Interviewer: The target is a recombinase family protein from Actinokineospora, possibly a single domain of it.

Target sequence: MATPVVYGYIRTATEDPAGVLEYRAAIEVLCAREGWELGAVFQDVGSPLDAEGRPGFRGLLDAAAMPRTTAVVLVDSTHLSPRPAMQAELAARICRTGAAVTVVHGAVPEPDHRHETHGGPGVQ

Starting nanobody, numbered sequentially: QVQLVESGGGLVQAEGSLRLSCLVSGDIFDNAVLGWYRQAPGKQREFVARISSVGRTYYADSVRGRFTISKDNSKKTLYLQMGSLQPEDTAVYYCRLLFFNSYWGQGTQVTVSS

The predicted pose of the binder on its target:
Amino acid sequence: MATPVVYGYIRTATEDPAGVLEYRAAIEVLCAREGWELGAVFQDVGSPLDAEGRPGFRGLLDAAAMPRTTAVVLVDSTHLSPRPAMQAELAARICRTGAAVTVVHGAVPEPDHRHETHGGPGVQ
Amino acid sequence: QVQLVESGGGLVQAEGSLRLSCLVSGDIFDNAVLGWYRQAPGKQREFVARISSVGRTYYADSVRGRFTISKDNSKKTLYLQMGSLQPEDTAVYYCRLLFFNSYWGQGTQVTVSS
């Protein structure tokens, strides 16, 4: 069986080269922890809200549809959109490829831990 | 809120069979990637099987041909049919759901005696 492959996705509202490097590093740490092969990180840098034709996101969807793809990794859900309804819409598109949507930094607390792969503990 | 509850574990003789179930509460079942992991005493937790939201299945080499993962979206239940069980399959089996966060059940013990 081939190693599970995952793809990262980064979106920023403005150009932020240092931030992109930090986001990429965070994605790499999660992948190493899970034993996932990180195939590529797709990017839409300087992408305003609801911009259509996100070339990085389109590439991400093509990669996610490949048979070996296990997951798409985001730093957090705001990389899909700052708006929750749009986050859900874009996540559903990813899910329809068969890939999981996963985050480095989760927003929802877990009651107990057992080799969790998520962004962090709960929020307040 | 999301809860995963495993059942179906127990004691079985070698070459026997068991079927594990994982009931998921919450609306995220259909879109999630679901899987089974296991942890034997003194060992790291290891991947057993996974099923994607579109029904693609993946297996660890150690269980391929003996175990079958499946799911029923209407019942929000993940299954693991385990056949030809051997003592090395003895472990706590955990179901896992991936959708933004990783969600885990509390585990069900499977013990295979010779």

Designer: The structures are modelled, and every effect on binding is a computed judgment of the interface, not a measurement.

Interviewer: What happens with V33L+S102A in the nanobody?

Designer: The pair is disfavored by the calculation. In CDR1, V33 rests against target A100, and leucine also reaches T70. In CDR3, position 102 gains a backbone hydrogen bond with target G106. But the pose shifts, and binder R50 and D61 lose their hydrogen bonds to target T70 and M1. Neither mutation can be blamed individually. The starting design remains the template.

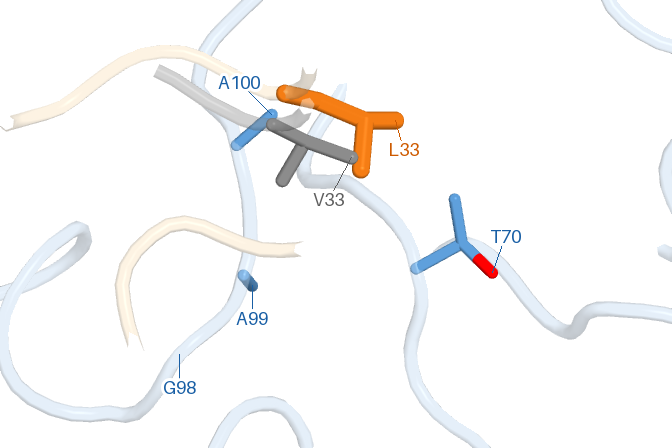
V33L near target T70 and G98 to A100, with the old side chain gray, the new one orange and target residues blue. In every panel, a dashed line is a polar contact in that particular model; only those that persist from model to model count as bonds in the text.

Interviewer: And S52G, in CDR2?

Designer: It is strongly disfavored. Serine lies against target G98, whereas with glycine the model cannot place the binder reliably. Removing the side chain may leave a gap or loosen the loop.

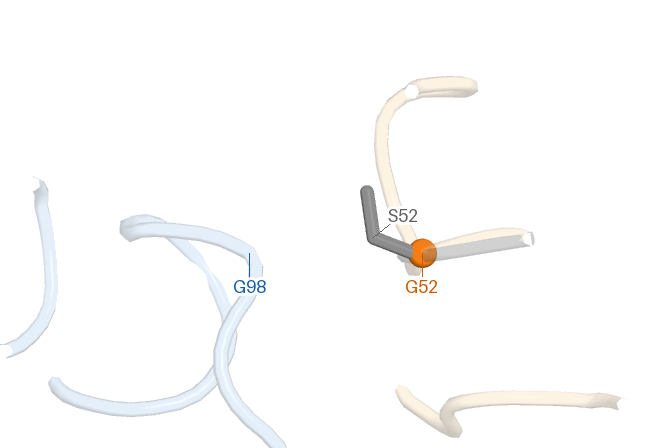
S52G beside target G98, with the variant overlaid on the template's pose.

Interviewer: How does Y58F+R96H fare?

Designer: The calculation disfavors it. Phenylalanine lacks the hydroxyl of CDR2's Y58, and the hydrogen bond to target P67's backbone disappears. In CDR3, the shorter, mostly neutral histidine loses arginine's salt bridge with target E34. The binder moves, also giving up contacts with target M1 and S77. Either mutation could be responsible.

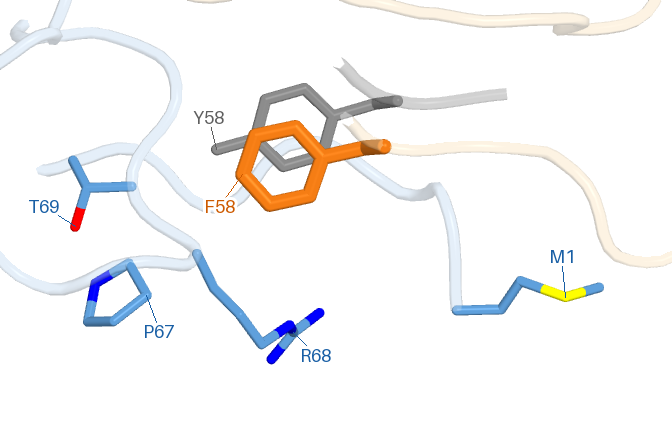
Y58F with target M1, P67, R68 and T69.

Interviewer: What about S52N?

Designer: This one is favored and becomes the template. Asparagine keeps the contact with target G98, and framework F47 now meets target M1. Binder R50 and R56 lose hydrogen bonds to target T70 and T97, so the contacts do not clearly explain the gain. A somewhat larger side chain may fit better against the exposed backbone of a glycine.

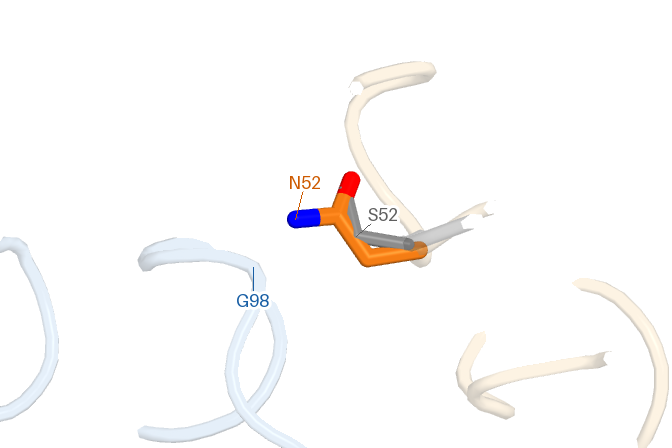
S52N next to target G98.

Interviewer: Does F99Y, in CDR3, change anything?

Designer: The calculation favors it, so it joins S52N in the template. Both rings lean on C95 in a target helix. The pose adjusts and binder F47 leaves target M1. Tyrosine preserves the aromatic surface while adding a polar tip, but no new hydrogen bond accounts for the improvement.

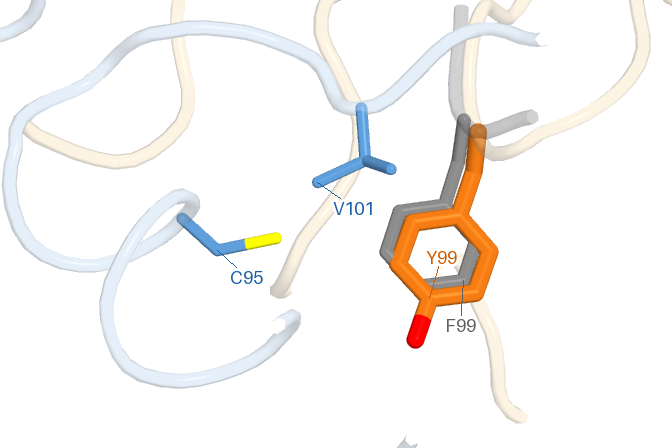
F99Y with target C95 and V101.

Interviewer: What does R50K do in CDR2?

Designer: It is heavily disfavored. Arginine rests against target T70, and lysine hydrogen-bonds to that residue from a shifted pose. The charge is unchanged, so arginine's reach or broad, flat end may be what matters. A new hydrogen bond alone does not guarantee better predicted binding.

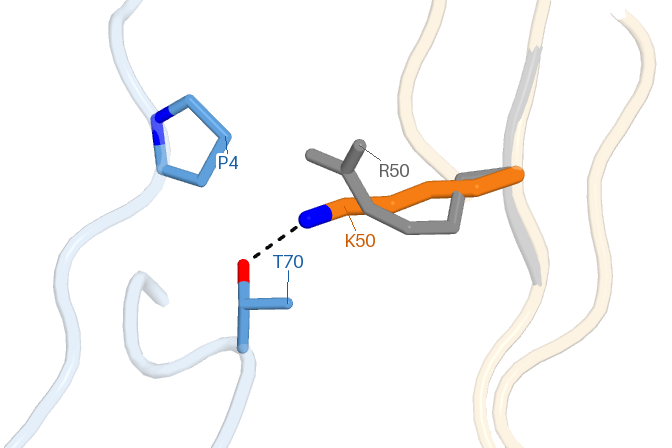
R50K near target P4 and T70, with the old binder overlaid on the new pose.

Interviewer: And R56Y, in the same loop?

Designer: That is disfavored too. Arginine lies along P67 in a target loop, but tyrosine finds no lasting contact and the binder shifts. A flexible chain may follow this surface more easily than a rigid ring.

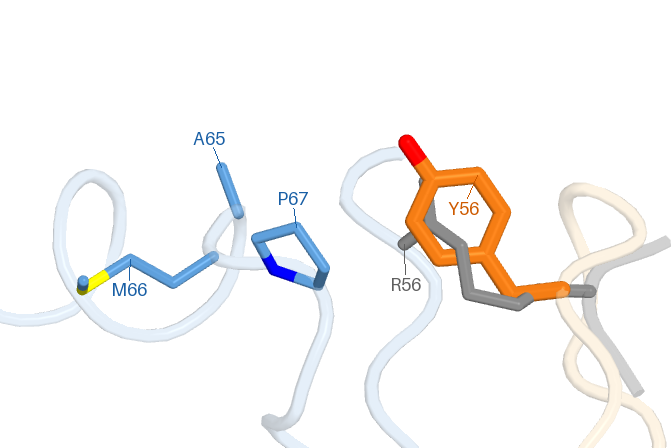
R56Y with target A65, M66 and P67.

Interviewer: How is V33P received?

Designer: The calculation disfavors it sharply. Valine's contact with A100, on a target strand, gives way to an uncertain binding arrangement. Proline restricts the backbone and removes its amide hydrogen, which could distort the end of CDR1.

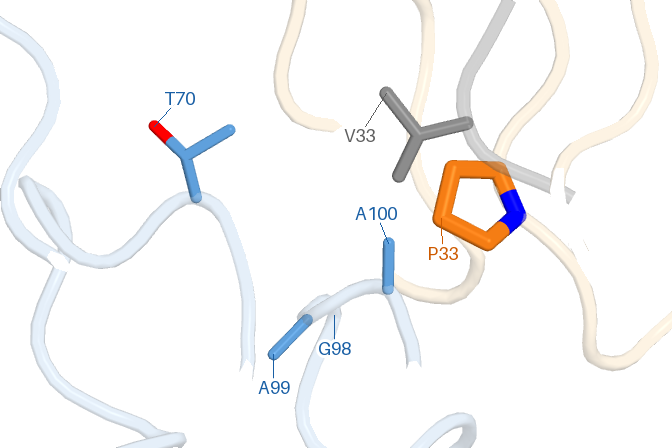
V33P with target T70, G98, A99 and A100.

Interviewer: What comes of V54T+R96V?

Designer: Together they are strongly disfavored. In CDR2, position 54 trades target G98 for the target's own R96, while valine at binder position 96 cannot keep the salt bridge with E34. In the altered pose, binder Y99 and F100 gain target A91 and L80, but binder L98 loses W36. Both variants lacking the salt bridge fall behind, which suggests it matters, though neither isolates it.

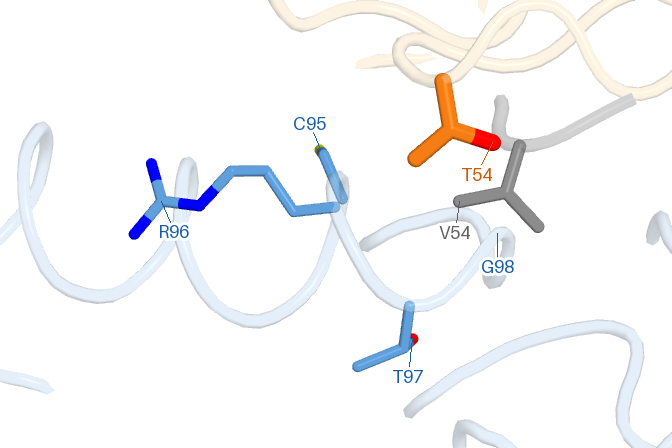
V54T with target C95, R96, T97 and G98.

Interviewer: What about Y99N?

Designer: It is disfavored by a wide margin. The ring against target C95 is gone, and the model settles on no dependable pose. Asparagine is polar like tyrosine's tip, but probably offers too little nonpolar surface.

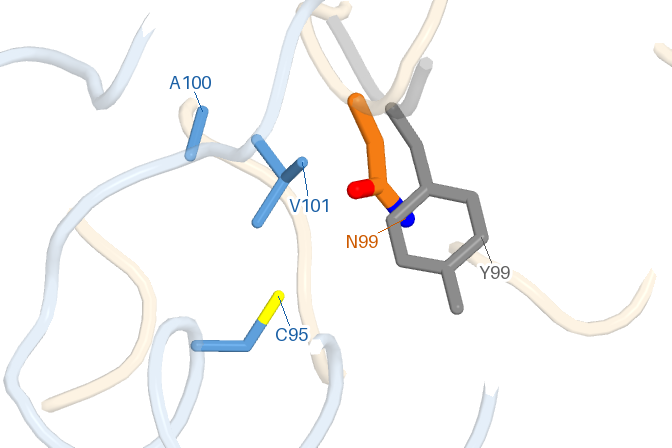
Y99N with target C95, A100 and V101.

Interviewer: And S53H, in CDR2?

Designer: The calculation strongly disfavors it. Serine hydrogen-bonds to the backbone of target C95, whereas histidine only presses against that residue. The pose changes and binder L98 loses target W36. The ring is plausibly too bulky for a spot that suits a small hydroxyl.

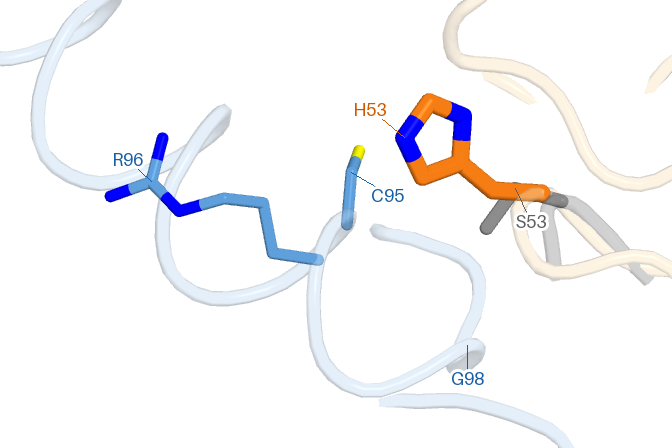
S53H with target C95, R96 and G98.

Interviewer: How does Y99G turn out?

Designer: It is heavily disfavored, again without a trustworthy pose. Glycine offers no side chain to cover target C95 and may make CDR3 floppier. Taken with phenylalanine, tyrosine and asparagine, this points to a preference for an aromatic ring here.

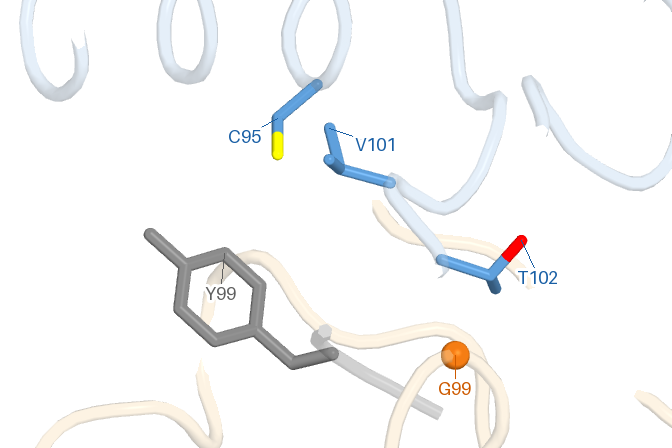
Y99G near target C95, V101 and T102, with the variant overlaid on the template's pose.

Interviewer: What is the effect of Y58D?

Designer: The calculation is essentially indifferent, and the template stays. Tyrosine's hydrogen bond to the backbone of target P67 vanishes, and aspartate just grazes target M1 as the pose shifts. That bond appears dispensable here.

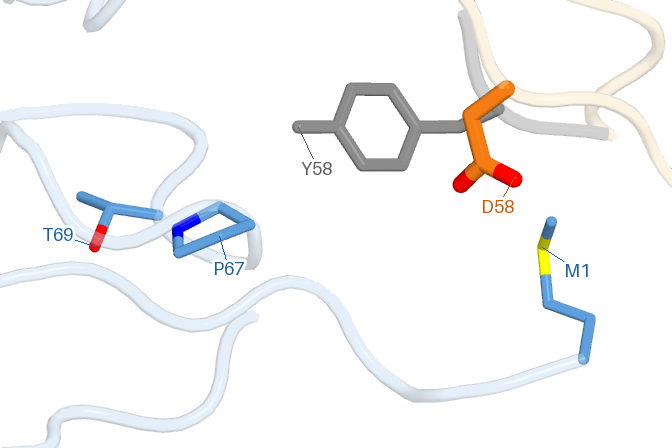
Y58D with target M1, P67 and T69.

Interviewer: And V54L?

Designer: It is neither favored nor disfavored, so valine stays. Leucine keeps target G98 and extends to T97 at the helix end, with some movement of the binder. There seems to be room for a larger nonpolar side chain, though filling it this way brings no predicted gain.

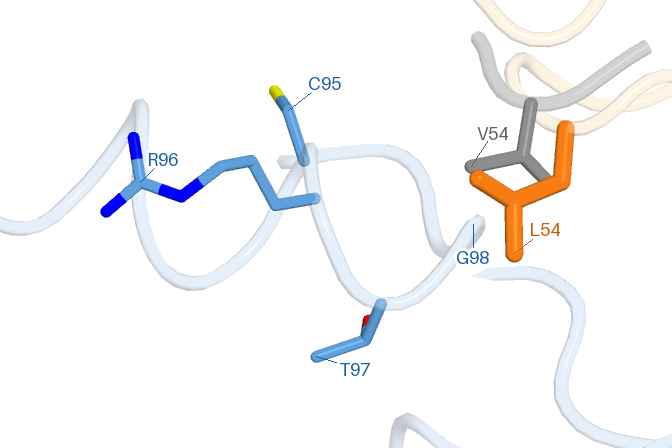
V54L with target C95, R96, T97 and G98.

Interviewer: What happens with V54I+F100W?

Designer: The calculation favors the pair, and both enter the template. Isoleucine adds target T97 to the G98 contact. In CDR3, tryptophan keeps phenylalanine's contacts with target S77, A91, V101 and V103, along with the backbone hydrogen bonds to those valines, and also reaches L74 and L80. The pose shifts and binder R50 regains its hydrogen bond to T70. The larger ring may fill this mostly hydrophobic pocket better, but the step does not separate the two mutations.

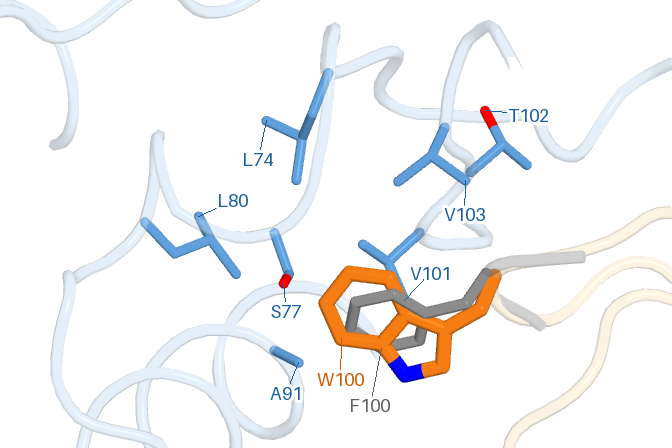
F100W among target L74, S77, L80, A91 and V101 to V103.

Interviewer: How does Y58D fare on this template?

Designer: It comes out about level and is not kept. Tyrosine's hydrogen bond and close contact with target P67 give way to a faint brush with target A2. As the binder moves, its N52 gains a hydrogen bond to target G98's backbone while its R50 lets go of T70. These changes may offset each other.

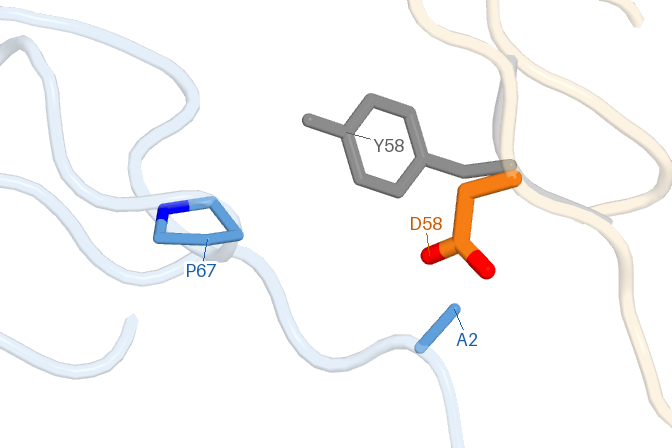
Y58D with target A2 and P67.

Interviewer: Which design is best overall?

Designer: The one carrying S52N+V54I+F99Y+F100W. The calculation favors it far above the start, and its modelled interface is confident.

Final sequence: QVQLVESGGGLVQAEGSLRLSCLVSGDIFDNAVLGWYRQAPGKQREFVARINSIGRTYYADSVRGRFTISKDNSKKTLYLQMGSLQPEDTAVYYCRLLYWNSYWGQGTQVTVSS

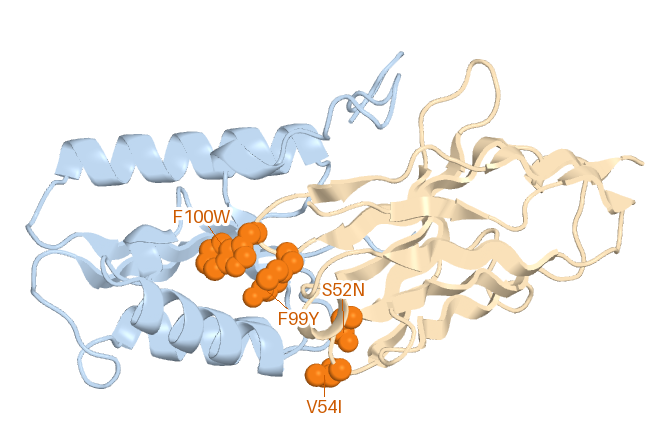
The whole final complex, target pale blue and binder pale orange, with side chains that differ from the start as orange spheres.

Interviewer: So what does this target want from a binder?

Designer: The predictions favor an aromatic CDR3. Tyrosine at 99 covers target C95, and a large ring at 100, tryptophan in the best design, sits among target L74, L80, A91, V101 and V103 while its backbone pairs with the target strand. Binder R96 seems worth keeping opposite E34, although it changes only alongside other mutations.

In CDR2, they favor arginine at 50 against target T70, asparagine at 52 against G98, a small serine at 53 bonding to C95's backbone, and arginine at 56 along P67. Position 54 accommodates valine, leucine or isoleucine, and 58 tolerates aspartate in place of tyrosine. In CDR1, valine at 33 suits target A100.

They argue against proline at 33, lysine at 50, glycine at 52, histidine at 53, tyrosine at 56 and losing the ring at 99. Here, fit and preserved packing seem a better guide to predicted binding than simply adding hydrogen bonds.